# Nanobody mutations against an archaeal MCM C-terminal domain protein

The target was the minichromosome maintenance protein MCM C-terminal domain-containing protein from a Desulfurococcaceae archaeon.

Target sequence: MGELENFLSLRPQARARYLTILKLLINPLRWSEVRAGVSVKLKREVSDKQLTHYLKELIDYGLIEKPITST

Starting nanobody, numbered sequentially along the chain: QVQLQESGGGLVQTGGSLRLSCKASGRTSSLKMMAWSRQAPGKQREFVASINLLTGLRYYSGSVKGRFTVSRDNAKETVYLQMNDLKPEDSAVYYCAAARDGYFGNPGDYFDYWGRGTQVTVSS

Structure prediction before any mutation:
């Protein structure tokens, strides 16, 4: 997983944020559930705008690919 | 209240293309996801495609992956379904749907609002 470690090395203070998001997205979840899970891990309220920004960074770097759609 | 209006359905030959549109109106700022589902006569409604209105992430059913593309306008009021390489089994009433919460993965029938549908008929 060299790409993930490269991404995180550029953002050392944000490691917990992005690892938590990626872990939550292993299983299907609602947007509200992902937001709540990140908020709990970071011990602060994460807004929809903040979560959108975090997800867009992961998308832009290629760490969130479109999963194989629905079974 | 959100109202959804589909358009763009019609008759097309196998191998052809159609583009469906769904215009959302009302309290659209509350929406996080829009989607397309379809129902053929005698069959259960099935999920086709969805788009997260905040991130742009898209999900497709396996039966349409590679042939259909969901997209949205910049204002996020209109969502499109580009349908290419159409087959007779794609014939159905296509419904636009929307939800106030997003979903990562196949949302099934998890939607707060539904349109009235637009007929797509693919002739052999």

All structures and binding effects were predicted from computer models, not measured.

## CDR2 and the surface around target Trp31

The first mutant carried T55V in CDR2, which the model said would likely enhance binding. The binder's Thr55 had rested against target Trp31 and Leu55. Valine kept these contacts and also reached target Thr52 and Ile59, while Phe104 in CDR3 gained side-chain contact with target Leu29. Valine resembles threonine in shape but has a methyl in place of the hydroxyl, which probably suited this largely nonpolar patch. The mutant became the template, the design on which further mutations were made.

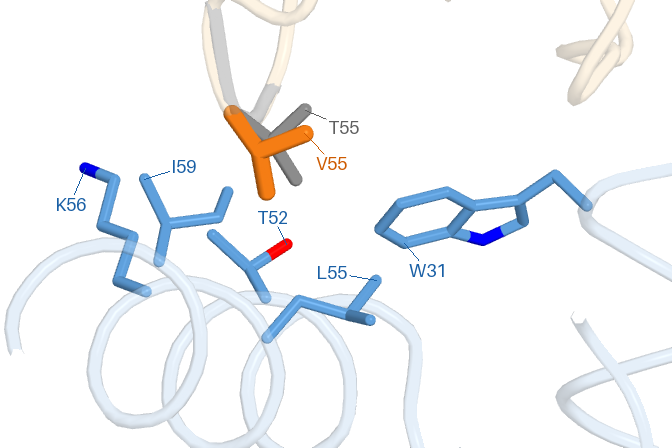
T55V near target Trp31, Thr52, Leu55 and Ile59, with the old side chain gray, the new one orange and target residues blue. Each close-up shows one of several predicted models, with close polar atoms joined by dashes; a bond that most other predictions lack is treated as absent in the text.

For the neighboring mutation L54G, predicted binding was sharply down. The binder's Leu54 had leaned on target Trp31, whereas glycine only grazed target Lys56. Binder Val55 also lost target Ile59, and binder Phe104 no longer packed against target Leu29. Removing the leucine side chain apparently uncovered part of the tryptophan and loosened the surrounding fit. The template kept Leu54.

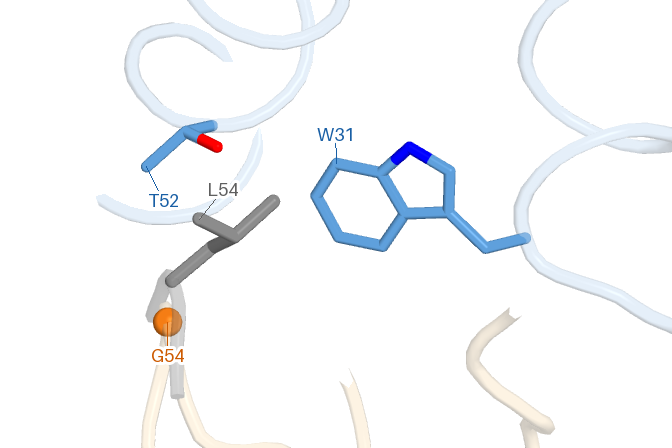
L54G beside target Trp31 and Thr52.

## CDR3 along target Leu29 to Ser32

Relative to the template, the CDR3 double mutant D101W/G102T was predicted to bind far worse. The binder's Asp101 had touched target Arg30 and hydrogen-bonded to both the side chain and backbone of target Ser32. Binder Gly102 had formed a backbone hydrogen bond with target Trp31. The mutant could not be placed reliably on the target. Tryptophan lacks the carboxylate and threonine may crowd a close backbone approach, but their effects were not separated.

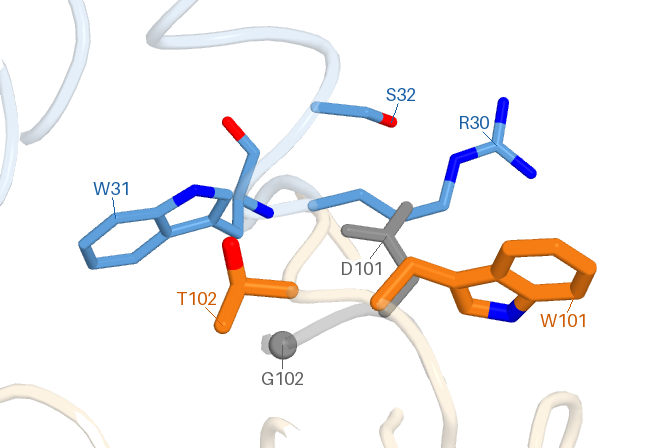
D101W and G102T laid onto the template's pose, with target Arg30, Trp31 and Ser32.

Combining Y59W in CDR2 with D101N and F104L in CDR3 was, by the model's account, likely to diminish binding greatly. The binder's Tyr59 had made no steady contact, but its Phe104 had nestled among target Leu25, Leu29, Arg30, Trp31, Val34 and Leu55, with a backbone hydrogen bond to Leu29. No dependable binding geometry emerged. Leucine may have underfilled this pocket, and asparagine removed the charge next to target Arg30.

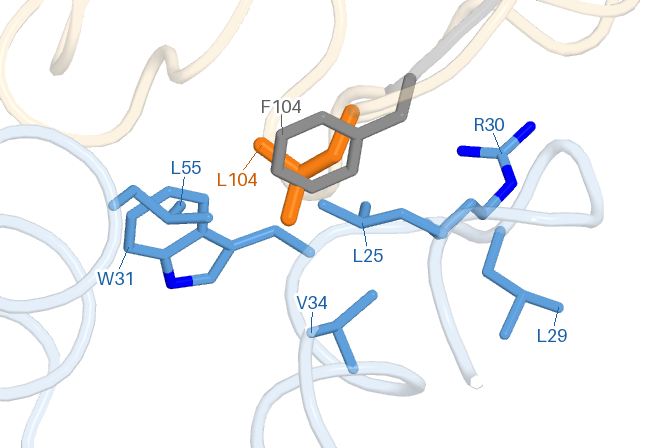
F104L among target Leu25, Leu29, Arg30, Trp31, Val34 and Leu55.

The forecast for V55A with F104Y was a steep drop in binding, and the mutant's position on the target was uncertain. Alanine offered less surface to the target's Trp31, Thr52, Leu55 and Ile59 than valine had. Tyrosine preserved the aromatic ring at binder position 104 but added a hydroxyl, which could be costly to bury in a hydrophobic pocket. Either mutation might have been responsible, and neither was kept.

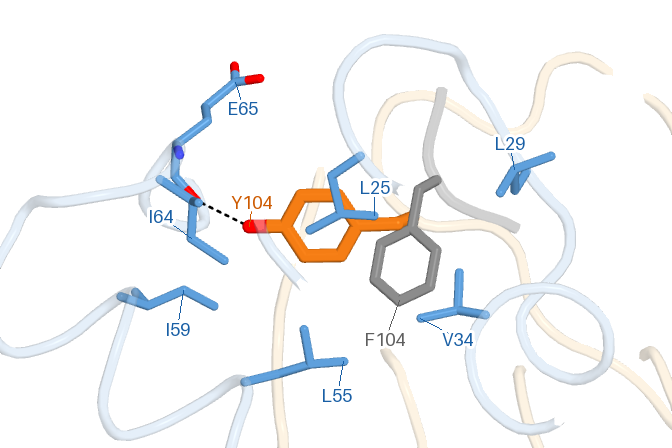
F104Y with target Leu25, Leu29, Val34, Leu55, Ile59 and Ile64.

## Contacts near target Ile59 and Pro28 to Arg30

Against the template, L57M in CDR2 together with Y110I in CDR3 was expected to bind better. Methionine lay against target Ile59, as leucine had. The visible change was at binder position 110, where tyrosine had only brushed target Arg30 and isoleucine settled against it. The hydrocarbon stretch of an arginine can support nonpolar packing, which may explain the gain, although neither mutation was tested alone. Both entered the template.

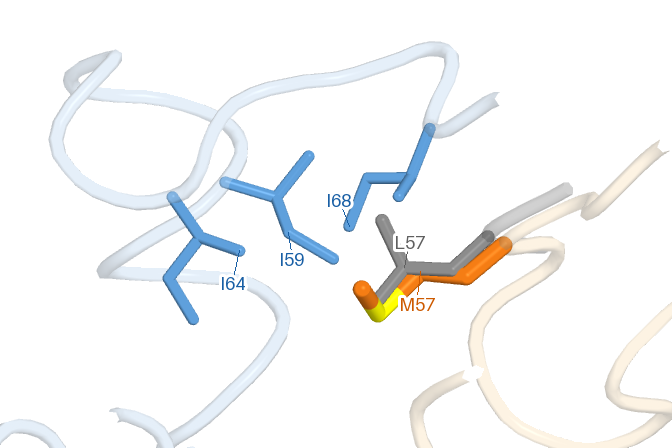
L57M near target Ile59, Ile64 and Ile68.

The model indicated that L54G, Y103F and G105S together would likely weaken binding severely. In the template, binder Tyr103 had spread across target Pro28, Leu29 and Arg30, and binder Gly105 had skimmed Pro28. The mutant had no trustworthy placement. Because L54G had already been very unfavorable alone, the result said little about losing the tyrosine hydroxyl or adding a serine side chain.

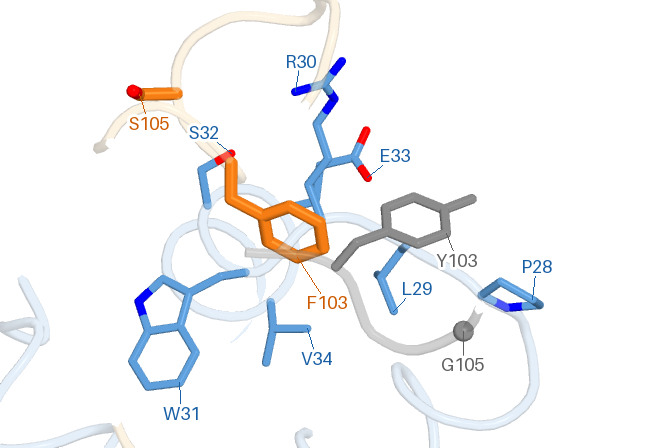
Y103F and G105S laid onto the template's pose, along target Pro28 to Val34.

With V55I, Y103L and I110E, computed binding fell a long way. The nanobody shifted on the target. Its Ile55 additionally reached target Lys56, but Leu103 left target Pro28, Leu29 and Arg30 for Trp31, and Glu110 hardly met Arg30. Binder Gly102 and Phe104 lost their backbone hydrogen bonds, and Phe104 lost its packing with target Leu29.

New contacts appeared, from binder Met57 to target Lys66, binder Tyr59 to target Pro67, and the binder's Asp101 backbone to that of target Trp31. They apparently could not compensate for displacing CDR3, and the template stood.

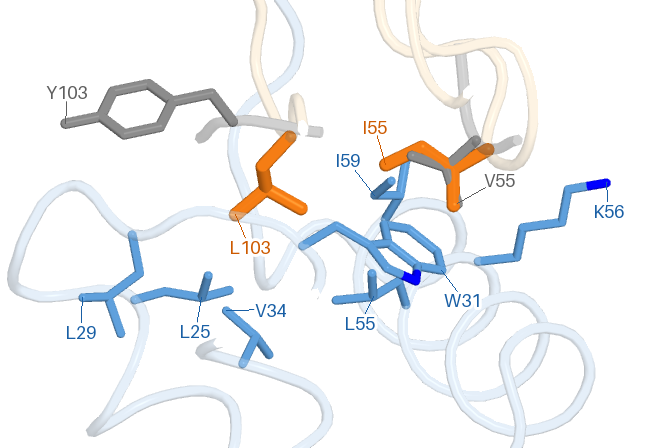
V55I and Y103L with target Leu29, Trp31, Leu55, Lys56 and Ile59.

Compared with the template, the CDR3 mutant D101K/Y103D/N106D was predicted to be a much weaker binder. In this template, binder Asp101 had formed a salt bridge with target Arg30 as well as its hydrogen bonds to Ser32, while binder Asn106 had no stable partner. The mutant's orientation was unresolved. Lysine would set a positive charge beside the arginine, and aspartate at 103 would remove a broad aromatic surface, so there was more than one plausible cause.

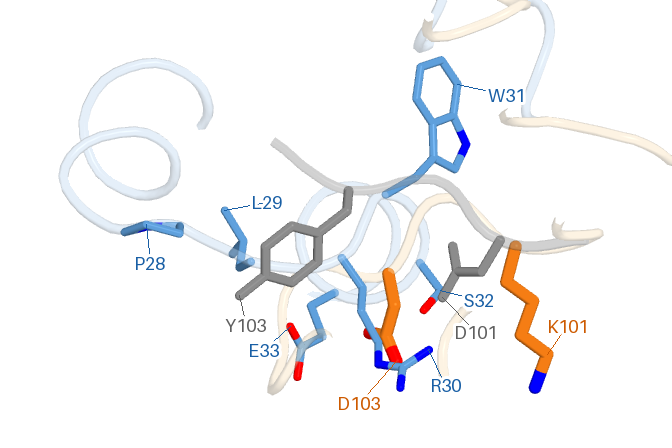
Y103D and D101K laid onto the template's pose, with target Pro28, Leu29, Arg30 and Ser32.

According to the model, I110Q alone would likely diminish binding. Glutamine replaced the isoleucine's packing against target Arg30 with a hydrogen bond to the same residue, and binder Phe104 lost side-chain contact with target Leu29. A hydrogen bond that competes with water often contributes little, and this one seemingly did not repay the lost nonpolar contact. Ile110 stayed.

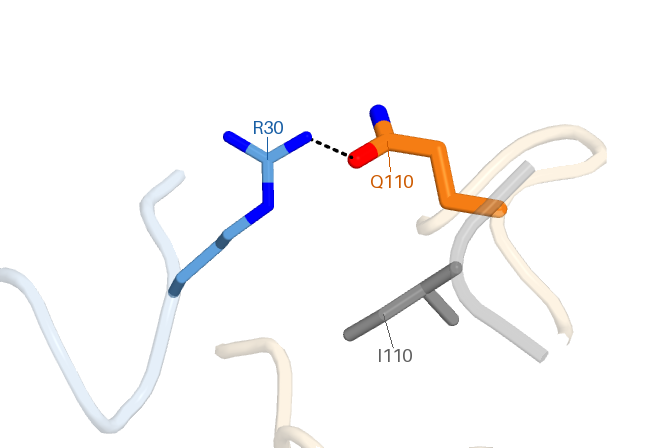
I110Q beside target Arg30.

## The CDR2 edge and the Phe104 region of CDR3

For R58V with Y59L in CDR2, the prediction was that binding went down. Binder Arg58 had lightly touched target Pro67 and Ile68, and valine retained only a glancing contact with Ile68. Neither residue at binder position 59 engaged the target steadily. Farther away, binder Phe104 lost packing with target Leu29 and Arg30. The effect may therefore have been indirect, since the local contacts did little to explain it.

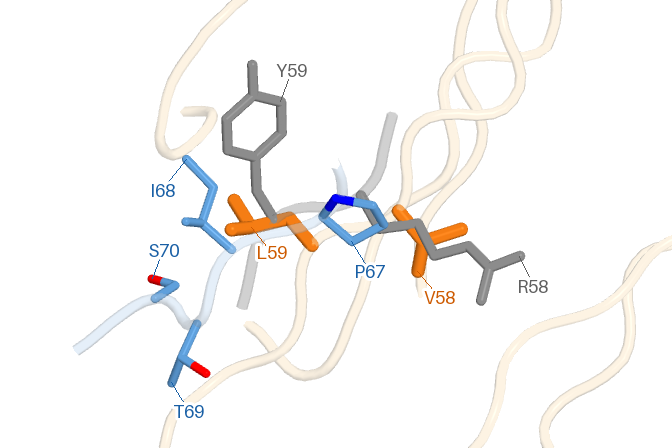
R58V and Y59L near target Pro67, Ile68, Thr69 and Ser70.

Next to the template, L54N/Y103D/F104N was expected to bind far less well. The model found no convincing arrangement for the complex. The binder's Leu54 had covered target Trp31, its Tyr103 the stretch from Pro28 to Arg30, and its Phe104 the pocket lined by Leu25, Val34 and Leu55. Small polar residues probably could not replace so much hydrophobic surface, though the share of each was unknown.

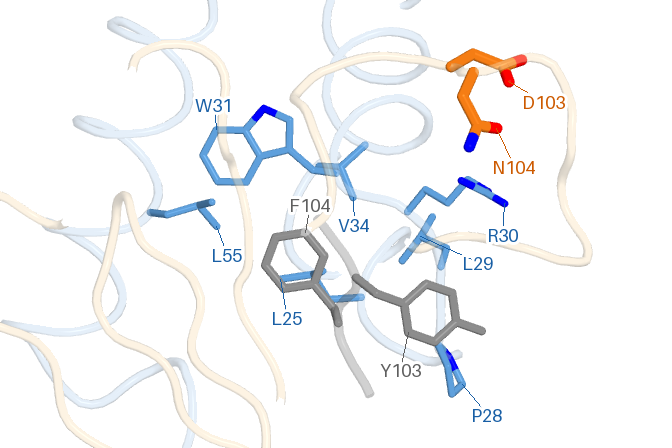
F104N and Y103D laid onto the template's pose, with target Leu25, Pro28, Arg30, Trp31 and Val34.

The single CDR3 mutation G105S, the model suggested, would likely reduce binding drastically. Binder Gly105 had made only marginal contact with target Pro28, yet with serine the nanobody could no longer be positioned with confidence. Lost contacts could hardly account for this. Glycine may have allowed a backbone turn that seated the adjacent Phe104, or there may have been no room for a side chain. This mutation could also have been enough to undermine the earlier triple mutant that contained it.

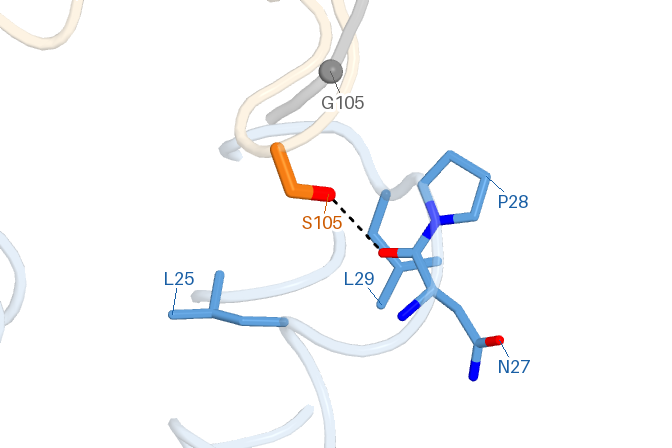
G105S near target Leu25, Asn27, Pro28 and Leu29.

## Target Trp31 and the flanking loop

For K32M in CDR1, N52M in CDR2 and N106T in CDR3, predicted binding was up. Binder Met32 kept the lysine's contact with target Trp31 but gave up its salt bridge to target Asp48. Binder Met52 lay against Trp31, which asparagine had scarcely reached. Binder Thr106, like the asparagine before it, had no steady contact, and binder Val55 lost target Ile59.

Flexible methionine side chains fit well against aromatic rings, so fuller enclosure of the tryptophan may have outweighed these losses. No mutation could be credited individually, and all three were carried into the template.

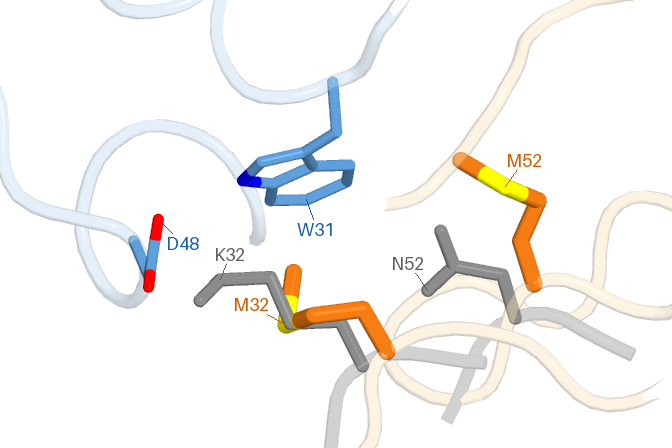
K32M and N52M with target Trp31 and Asp48.

Relative to this new template, D101G/Y103F/I110D was predicted to bind much more weakly, and its placement was unreliable. All three binder positions had contacted target Arg30. Glycine removed the carboxylate that paired with Arg30 and bonded to target Ser32, phenylalanine removed the tyrosine hydroxyl, and aspartate replaced a nonpolar contact. Moving the negative charge from position 101 to 110 did not preserve the modelled interface in this combination.

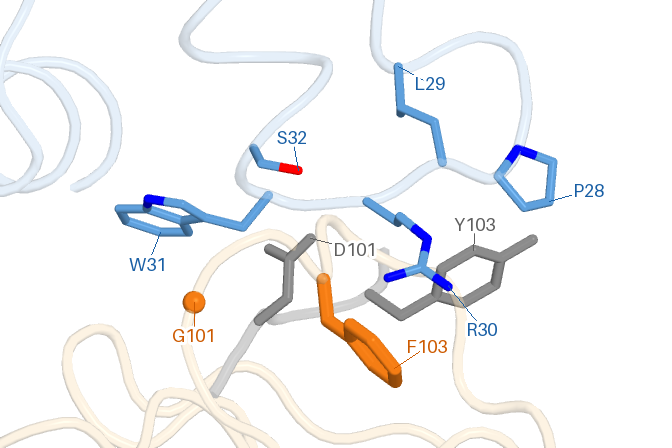
Y103F and D101G laid onto the template's pose, along target Pro28 to Ser32.

The model judged V55P, F104K and G105D together likely to impair binding heavily. It gave no well-defined complex. Proline could have distorted CDR2 where valine had met target Trp31, Thr52 and Leu55. Lysine would bring a charge into the hydrophobic pocket occupied by binder Phe104, and aspartate replaced a glycine that had not tolerated even serine.

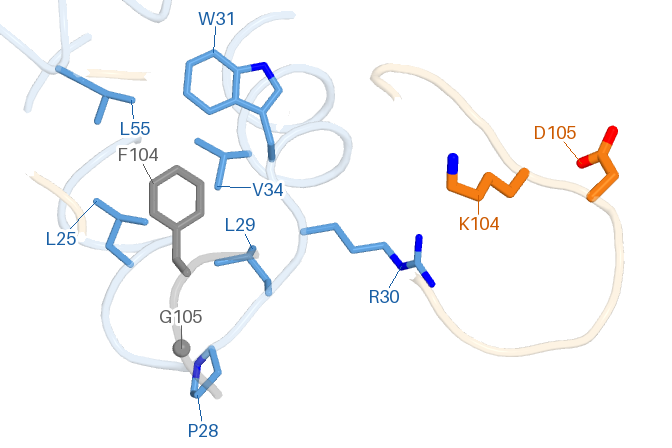
F104K and G105D laid onto the template's pose, with target Leu25, Pro28, Leu29, Trp31 and Val34.

The call for L54E with Y103I was a large fall in predicted binding. Binder Glu54 gave up target Trp31 and only skirted Thr52 and Lys56. Binder Ile103 held on to target Pro28 and Arg30 but not Leu29, with which binder Phe104 also lost packing. Binder Asp101 lost its salt bridge to target Arg30 and its packing with Ser32.

Binder Arg58 gained contact with target Pro67, and Asp101 a hydrogen bond to the target's Trp31 backbone, but these evidently fell short. As with L54G, leaving the tryptophan exposed may have contributed.

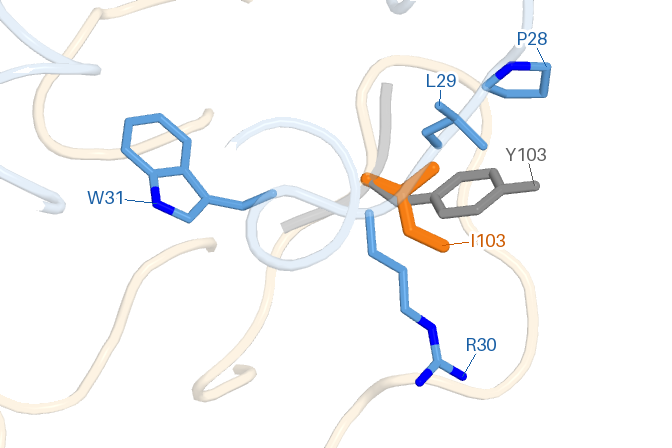
Y103I with target Pro28, Leu29, Arg30 and Trp31.

Against the template, G102R with Y103N was expected to bind far worse. No credible binding mode was found. A bulky arginine could have obstructed the backbone hydrogen bond between binder position 102 and target Trp31, while asparagine offered much less surface than tyrosine to target Pro28, Leu29 and Arg30. Neither mutation was retained.

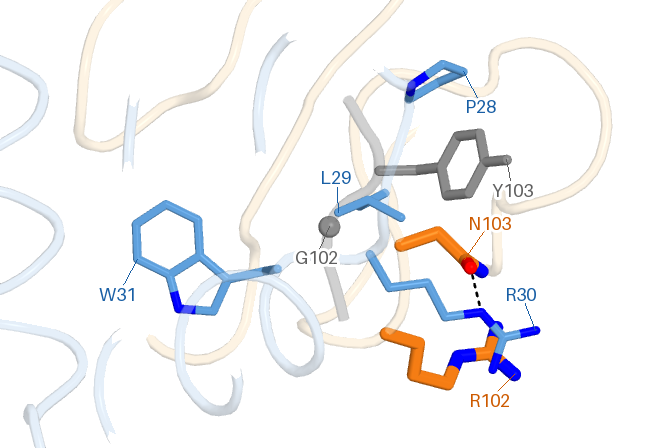
Y103N and G102R laid onto the template's pose, with target Pro28, Leu29, Arg30 and Trp31.

## What the target wants from a binder

The best design carried K32M, N52M, T55V, L57M, N106T and Y110I. It had a confidently modelled interface and was predicted to bind far better than the starting nanobody.

Final sequence: QVQLQESGGGLVQTGGSLRLSCKASGRTSSLMMMAWSRQAPGKQREFVASIMLLVGMRYYSGSVKGRFTVSRDNAKETVYLQMNDLKPEDSAVYYCAAARDGYFGTPGDIFDYWGRGTQVTVSS

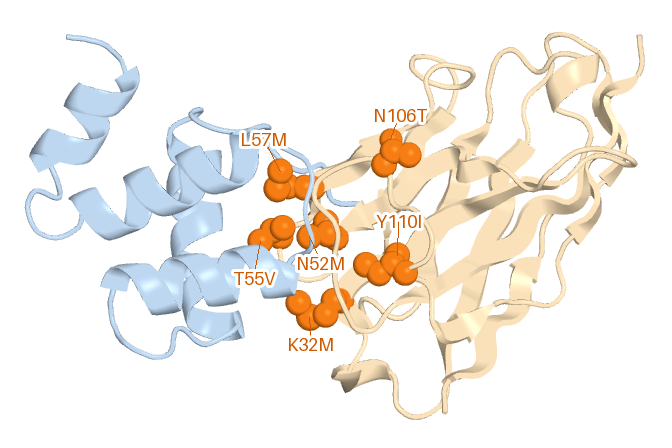
The final complex, with the target pale blue, the binder pale orange and the side chains that differ from the start as orange spheres.

The predictions favored nonpolar side chains around target Trp31, supplied by binder Met32, Met52, Leu54 and Val55. Single mutations supported leucine over glycine at 54 and valine over threonine at 55. Binder Met57 extended this surface to target Ile59 and Ile64, with Arg58 against target Ile68.

In CDR3, they favored the original run of Asp101, Gly102, Tyr103, Phe104 and Gly105. This provided a carboxylate for target Arg30 and Ser32, a close backbone approach to Trp31, an aromatic ring over Pro28 to Arg30, and another in the pocket bounded by Leu25, Val34 and Leu55. Only Gly105 was tested alone, so the case for the others rested on contacts and combined mutants. At binder position 110, isoleucine packing against target Arg30 was preferred to a glutamine hydrogen bond.

The predictions argued against shrinking the hydrophobic contacts or making them polar, replacing the glycines at 102 and 105, and adding contacts at the cost of CDR3's backbone hydrogen bonds. The salt bridge to target Asp48 appeared dispensable, at least when the binder covered Trp31 more fully.